Interviewer: The target is a transcriptional regulator of the Lrp/AsnC family from Pseudomonadota, possibly just one domain of it, and the binder is a 65-residue minibinder.

Target sequence: MEAAEQVPELSAQDKKILKALQEDGRLSNADLAKKVGLSPSACWNHTRRLFDSGVIKGVHALVDPKAVQRETAVLVGIVLDRSTQDSFADFAKAARALPQVLECFLVAGEVDYFLKIRVRDLNAFNRFHSEKILALPGVRQVRTFFVLDEIKTDGLLAF

Starting design: QKLSKAERFRLMLKQIREFIKSLRRRIAEAKGDEEMLEALEEEEENIEQEWDFIFQQLMKELANQ

The two are predicted to dock like this:
């Protein structure tokens, strides 16, 4: 069994780097160093450690869903058949493979999973529901919540 | 083109009605599959409640104009 890797405690300088990169992930090391008040070499060492340790999970573009014809968001609650031993693992594996599912959470409550889904429109959701959601392993109930408005999305972590 | 809030609600109500029709068709087709029938019937009931809620939000939005 491999030993678990321990993430070191974050310094105030590490936190400044994280906050700056959350706001602009395209900052060069030189610009980041200026912004957080570090030498370029110190900034490089801190930033590299944050990437290598997995504190920074990656750097990705935020894409406007409307621009790529994915503006419709739907939240879906799933209740699984708990009488089968592997239904949770099988469901999670299958849900992870669906590109329309952007987020999938195992939750405590009246549903077992919540999915955040992006599709072109509600007609596309209807087809996805028929063809994919109901075919997911172990599904006994589906609770569909149509998103009326997106008040806040892509929030940055405060710390 | 950005739709107004009322226009979005109207479009959603229309498309959710098509979703309800699809659920009803699948319920009619779910012979002898008790688990599928139960899942579909509960979802239809929940979606009908969602339709009513969105309709109330539309009426509220129109009253504020």
């Amino acid at each position: 069994m491999e030993a678990a890797e321990q993430v070191p405690e974050l310094s105030a300088q590490d936190k400044k780097i994280l906050k700056a990169l959350q706001e602009d992930g395209r900052l060069s090391n030189a610009d980041l160093a200026k912004k957080v008040g570090l030498s370029p070499s110190a900034c490089w060492n801190h930033t590299r450690r944050l990437f290598d340790s997995g504190v920074i999970k990656g750097v990705h573009a935020l894409v406007d869903p409307k621009a790529v014809q994915r503006e419709t968001a739907v939240l879906v609650g799933i209740v699984l058949d708990r009488s089968t031993q592997d239904s949770f693992a099988d469901f999670a594996k299958a849900a992870r493979a669906l590109p329309q599912v952007l987020e999938c959470f195992l939750v405590a409550g009246e549903v077992d999973y919540f999915l955040k889904i992006r599709v072109r429109d509600l007609n596309a959701f209807n087809r996805f529901h028929s063809e994919k959601i109901l075919a997911l392993p172990g599904v006994r109930q589906v609770r569909t919540f149509f998103v009326l408005d997106e008040i806040k999305t892509d929030g940055l972590l405060a710390f | 083109q950005k739709l107004s809030k009322a226009e979005r609600f109207r479009l959603m109500l229309k498309q959710i009605r098509e979703f309800i029709k699809s659920l009803r068709r699948r319920i009619a087709e779910a012979k002898g599959d008790e688990e599928m029938l139960e899942a579909l019937e509960e979802e239809e009931e929940n979606i009908e409640q969602e339709w009513d809620f969105i309709f109330q939000q539309l009426m509220k939005e129109l009253a504020n104009q």

Where do they meet?

Designer: Two binder helices lie against the target's helix around L122 to L134 and the strand and loops from V139 to L148. Below, residues numbered above 65 are the target's, and the rest are the binder's. Every structure and outcome here is computed, and none rests on a binding measurement.

Interviewer: Each step is compared with the baseline, the best design so far. What does F9Y do in the first helix?

Designer: The modelled interface is essentially unchanged. F9 rests against the target's L148, while tyrosine only grazes it. The baseline keeps phenylalanine.

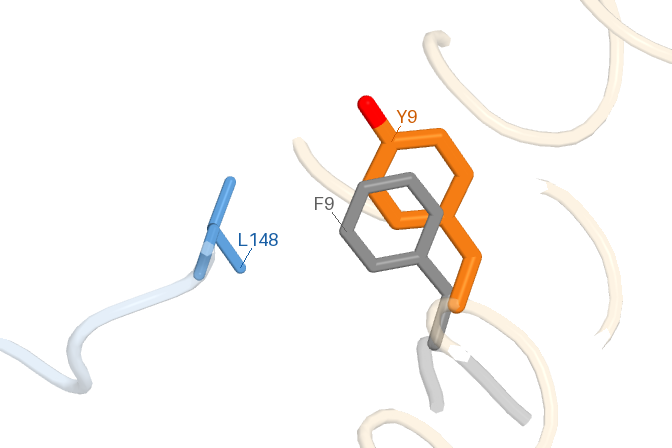
F9Y beside the target's L148, with the old side chain gray, the new one orange and target residues blue. Dashes in these pictures mark polar contacts in a single prediction; a bond that most other predictions lack is treated as absent in the text.

Interviewer: And E42A, in the second helix?

Designer: It comes out level in the prediction. Alanine still touches Q141 but loses glutamate's hydrogen bond to it, so that bond seems to matter little. E42 stays.

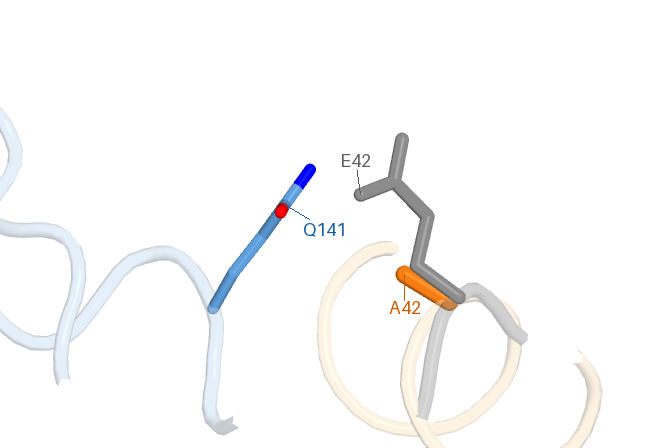
E42A beside the target's Q141.

Interviewer: What about E43L with I47Q?

Designer: The pair comes out behind in the prediction, with no reliable placement for the binder. E43 hydrogen-bonds to H129 and T144, which a leucine side chain cannot do, and I47 lies against T144 and F146, where glutamine is more polar. Either swap could be responsible, and neither is kept.

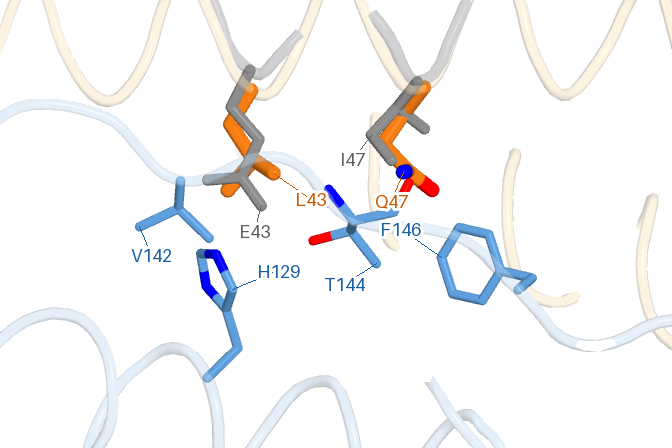
E43L and I47Q laid onto the earlier pose, with H129, V142, T144 and F146.

Interviewer: What happens with F19I?

Designer: The modelled interface improves greatly, and this becomes the baseline. Phenylalanine touches F125, N126, H129 and F146, and isoleucine keeps only N126 and F146. Elsewhere, though, I16 reaches L122, E50 meets F146, and E43 gains a hydrogen bond to the T144 backbone. The smaller side chain probably lets both helices settle more closely.

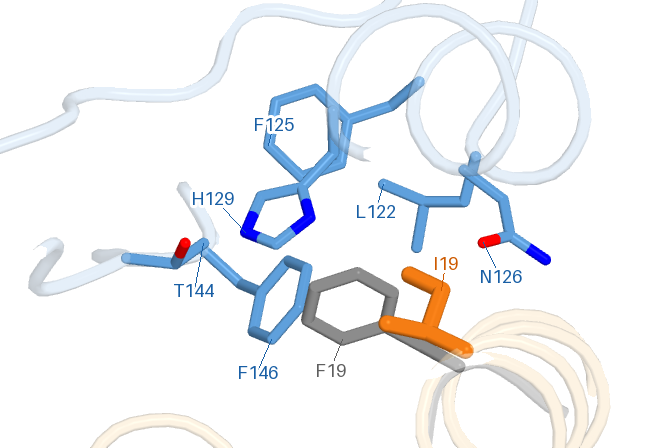
F19I among L122, F125, N126, H129, T144 and F146.

Interviewer: How does L40E fare?

Designer: It falls far behind in the prediction and is dropped. L40 lies against L134 in the starting design, whereas the glutamate variant has no dependable pose. A charge is probably unwelcome beside that hydrophobic residue.

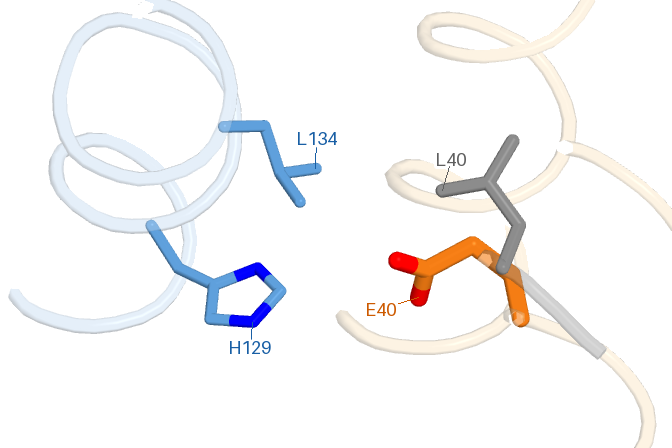
L40E laid onto the earlier pose, with H129 and L134.

Interviewer: And E50R?

Designer: The modelled interaction gets weaker, so E50 stays. Arginine retains the contact with F146 and adds F145, so the contacts don't explain the loss. The reversed charge may play a part.

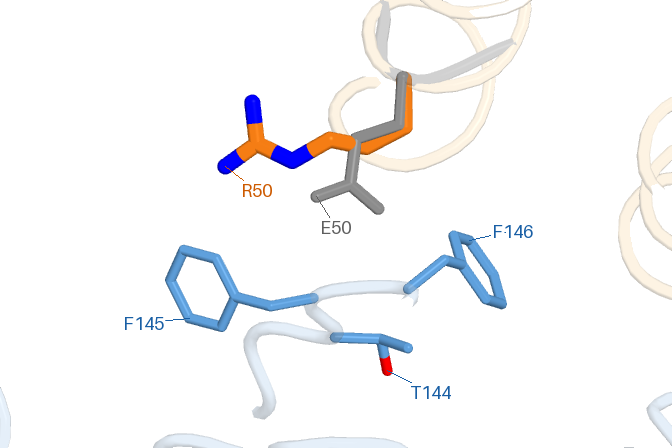
E50R beside T144, F145 and F146.

Interviewer: What about R26Q together with E50P?

Designer: The modelled interface deteriorates sharply, and both are discarded. In the baseline, R26 hydrogen-bonds to the S130 backbone and E50 leans on F146, but the variant cannot be placed with confidence. Proline tends to disrupt helices, which makes it a suspect, although this step doesn't separate the swaps.

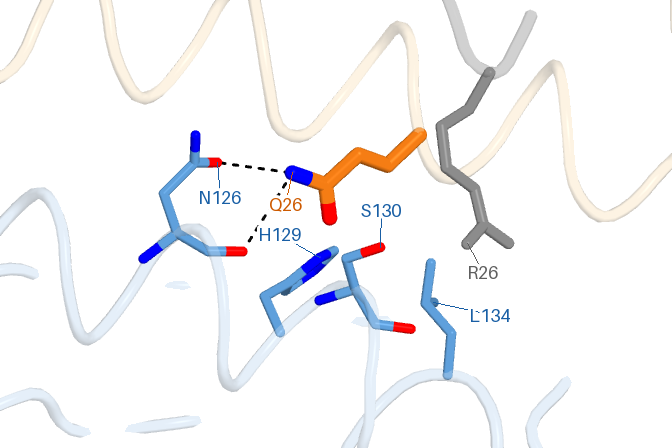
R26Q near N126, H129, S130 and L134.

Interviewer: What does F9Y do now that I19 is present?

Designer: Again the prediction is about even. This time phenylalanine only brushes L148 and tyrosine sits against it. Either ring seems acceptable, and F9 remains.

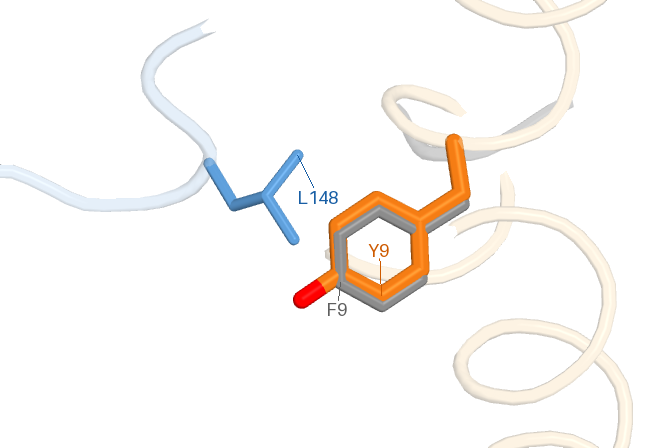
F9Y next to L148.

Interviewer: And I19S?

Designer: It comes out far behind in the prediction, with no trustworthy pose, and I19 stays. Isoleucine fits against N126 and F146, and small, polar serine probably leaves that space unfilled.

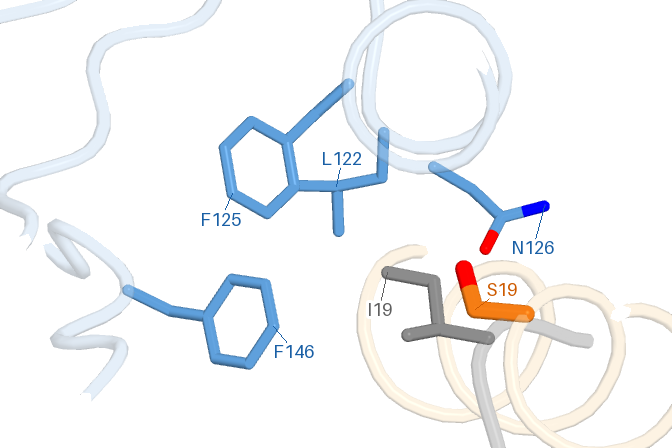
I19S among L122, F125, N126 and F146.

Interviewer: What about L23R, a turn further along?

Designer: The modelled interface deteriorates badly, so the swap is rejected. L23 only skims H129, yet arginine leaves the binder's placement uncertain. There may be no room for a long, charged side chain here.

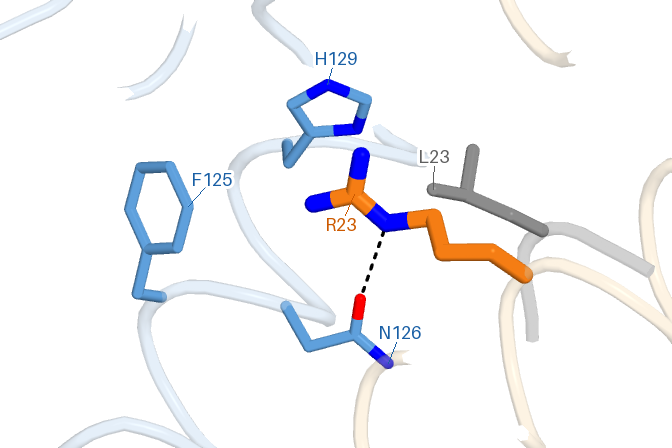
L23R near F125, N126 and H129.

Interviewer: How does I19L compare?

Designer: The modelled interaction gets much weaker. Leucine keeps N126 and F146 and also touches F125, as phenylalanine does, while Q15 loses its hydrogen bond to the L122 backbone. Taken together, the variants suggest that position 19 needs a hydrophobic side chain with isoleucine's particular shape, branched close to the backbone. I19 is retained.

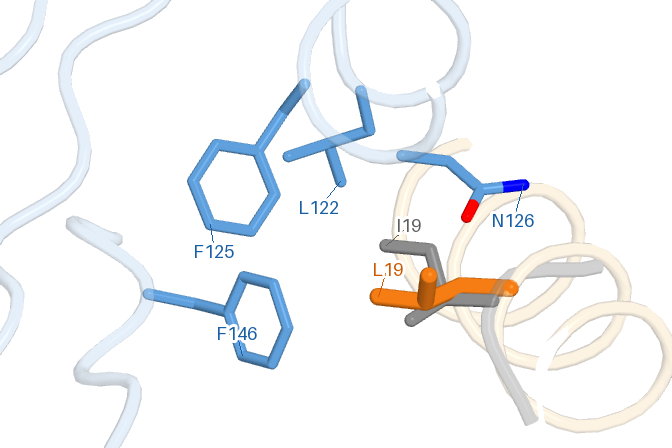
I19L among L122, F125, N126 and F146.

Interviewer: And E43D?

Designer: That lands far behind in the prediction. Aspartate still hydrogen-bonds to H129 and T144 and touches V142, but it no longer lies against H129 or bonds to the T144 backbone. L23 now meets H129. The charge is the same, so glutamate's extra reach probably matters, and E43 stays.

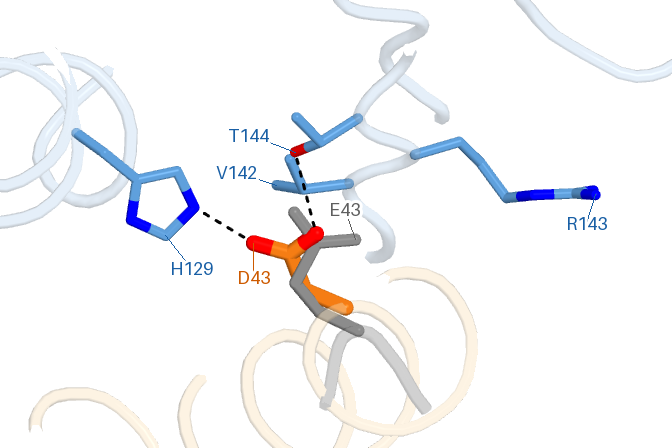
E43D with H129, V142, R143 and T144.

Interviewer: What if Q15E accompanies E43D?

Designer: The modelled interface again deteriorates greatly, and neither is kept. E15 still touches L122 but loses glutamine's contact with N123 and its hydrogen bond to the L122 backbone, and M12 comes off L122. D43 keeps the T144 backbone bond this time but still loses the packing against H129. Since E43D is very costly alone, the share due to Q15E is unclear.

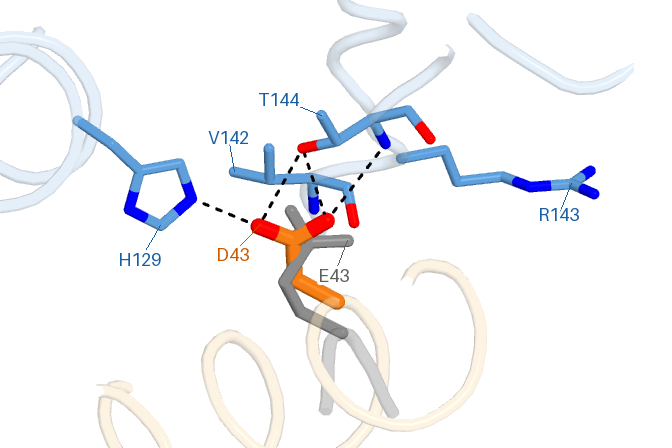
E43D from the paired swap, with H129, V142, R143 and T144.

Interviewer: What does A39L do in the second helix?

Designer: The modelled interaction gets stronger, giving a new baseline. Alanine hardly reaches R140, while leucine lies across V139, R140 and Q141, probably covering open surface at the start of the strand. E50 also gains a hydrogen bond to the F146 backbone, and the binder's E35 no longer sits near the like charge of the target's D81.

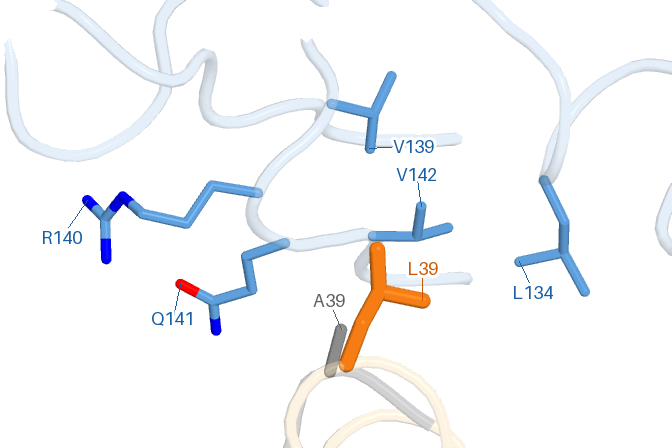
A39L with L134, V139, R140, Q141 and V142.

Interviewer: And R26M with M36R?

Designer: Together they come out ahead in the prediction and enter the baseline. R26 by now only grazes S130 and L134, whereas methionine's flexible, nonpolar chain settles against both. M36 has no lasting target contact, while R36 hydrogen-bonds to the L134 backbone. L23 also closes on H129. Both swaps plausibly help secure this end of the target helix, but neither can be credited alone.

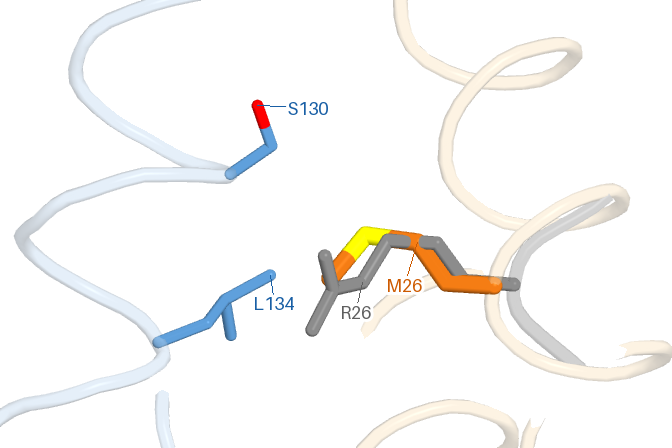
R26M beside S130 and L134.

Interviewer: What about L39Y?

Designer: The modelled interface deteriorates, so L39 stays. Tyrosine keeps leucine's contacts, adds L134 and V142, and hydrogen-bonds to the L134 backbone, but R36 loses its own bond there. The larger ring may simply displace a useful partner.

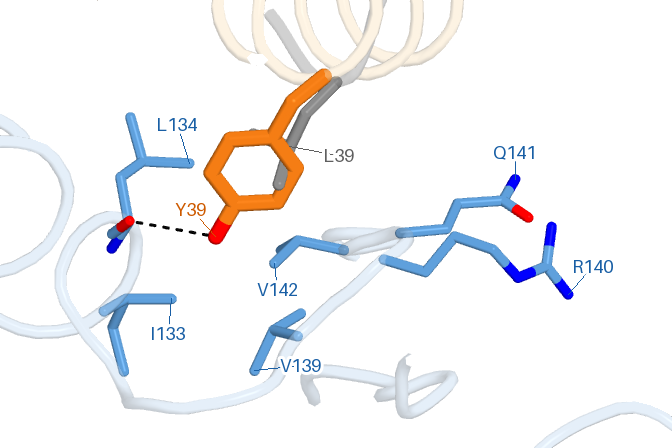
L39Y with I133, L134, V139, R140, Q141 and V142.

Interviewer: How about N46Y with E50V?

Designer: The modelled interaction gets weaker, and both are set aside. Y46 lies against R143 and T144 and keeps the T144 backbone bond, but loses asparagine's hydrogen bond to R143. V50 touches F146 without bonding to its backbone. E42 gains Q141 and a salt bridge to R143, but L39 leaves R140, I47 leaves T144, and E43 loses its T144 backbone bond. The pair seems to unsettle the fit along the strand.

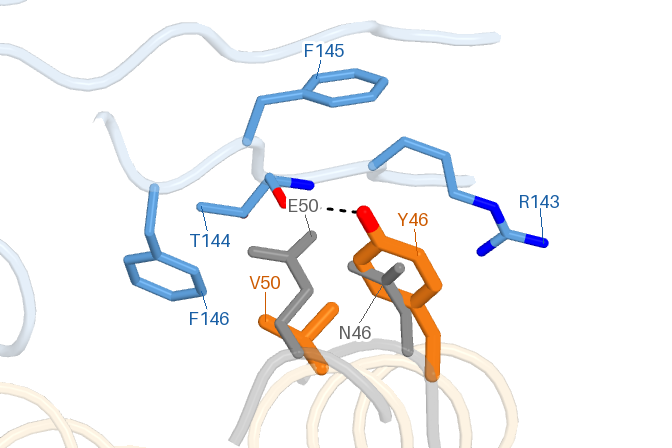
N46Y and E50V along R143, T144, F145 and F146.

Interviewer: And I16M with E50R?

Designer: They come out behind in the prediction and aren't adopted. M16 keeps F146 but loses isoleucine's contact with L122. R50 touches F145 and F146 but lacks the F146 backbone bond, while N46 stops packing against R143 and I47 comes off T144. E50R is unfavorable alone on an earlier baseline, so I16M may not be at fault.

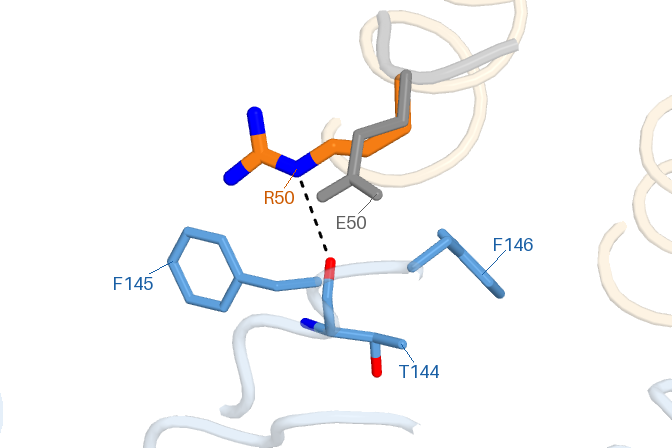
E50R from the paired swap, with T144, F145 and F146.

Interviewer: Which design is best overall?

Designer: The one carrying F19I, R26M, M36R and A39L. It comes out far ahead of the start in the prediction, with a confidently modelled interface.

Final design: QKLSKAERFRLMLKQIREIIKSLRRMIAEAKGDEERLELLEEEEENIEQEWDFIFQQLMKELANQ

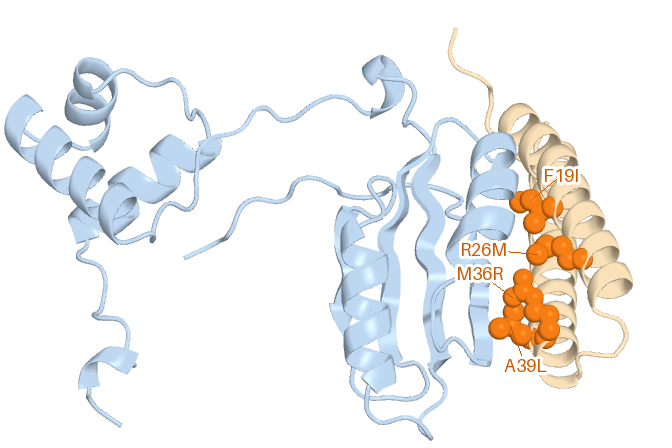
The final complex, with the target pale blue, the binder pale orange and the changed side chains as orange spheres.

Interviewer: So what does this target want from a binder?

Designer: The predictions favor a closely fitted hydrophobic center, with isoleucine at 19 against N126 and F146, supported by I16 and I47. Around it they favor leucine at 39 on the start of the strand, uncharged leucines at 23 and 40, and M26 paired with R36 near L134.

For polar contacts, they favor a full-length glutamate at 43 bridging H129 and T144. Q15, N46 and E50 supply hydrogen bonds to the target's backbone, though the evidence for the first two comes only from paired swaps. Position 9 accepts phenylalanine or tyrosine, and 42 tolerates alanine.

They disfavor phenylalanine, leucine or serine at 19, arginine at 23 or 50, glutamate at 40, aspartate at 43, tyrosine at 39, and probably proline within a helix. A side chain that touches more of the target often does worse in these models when its neighbors lose their own contacts.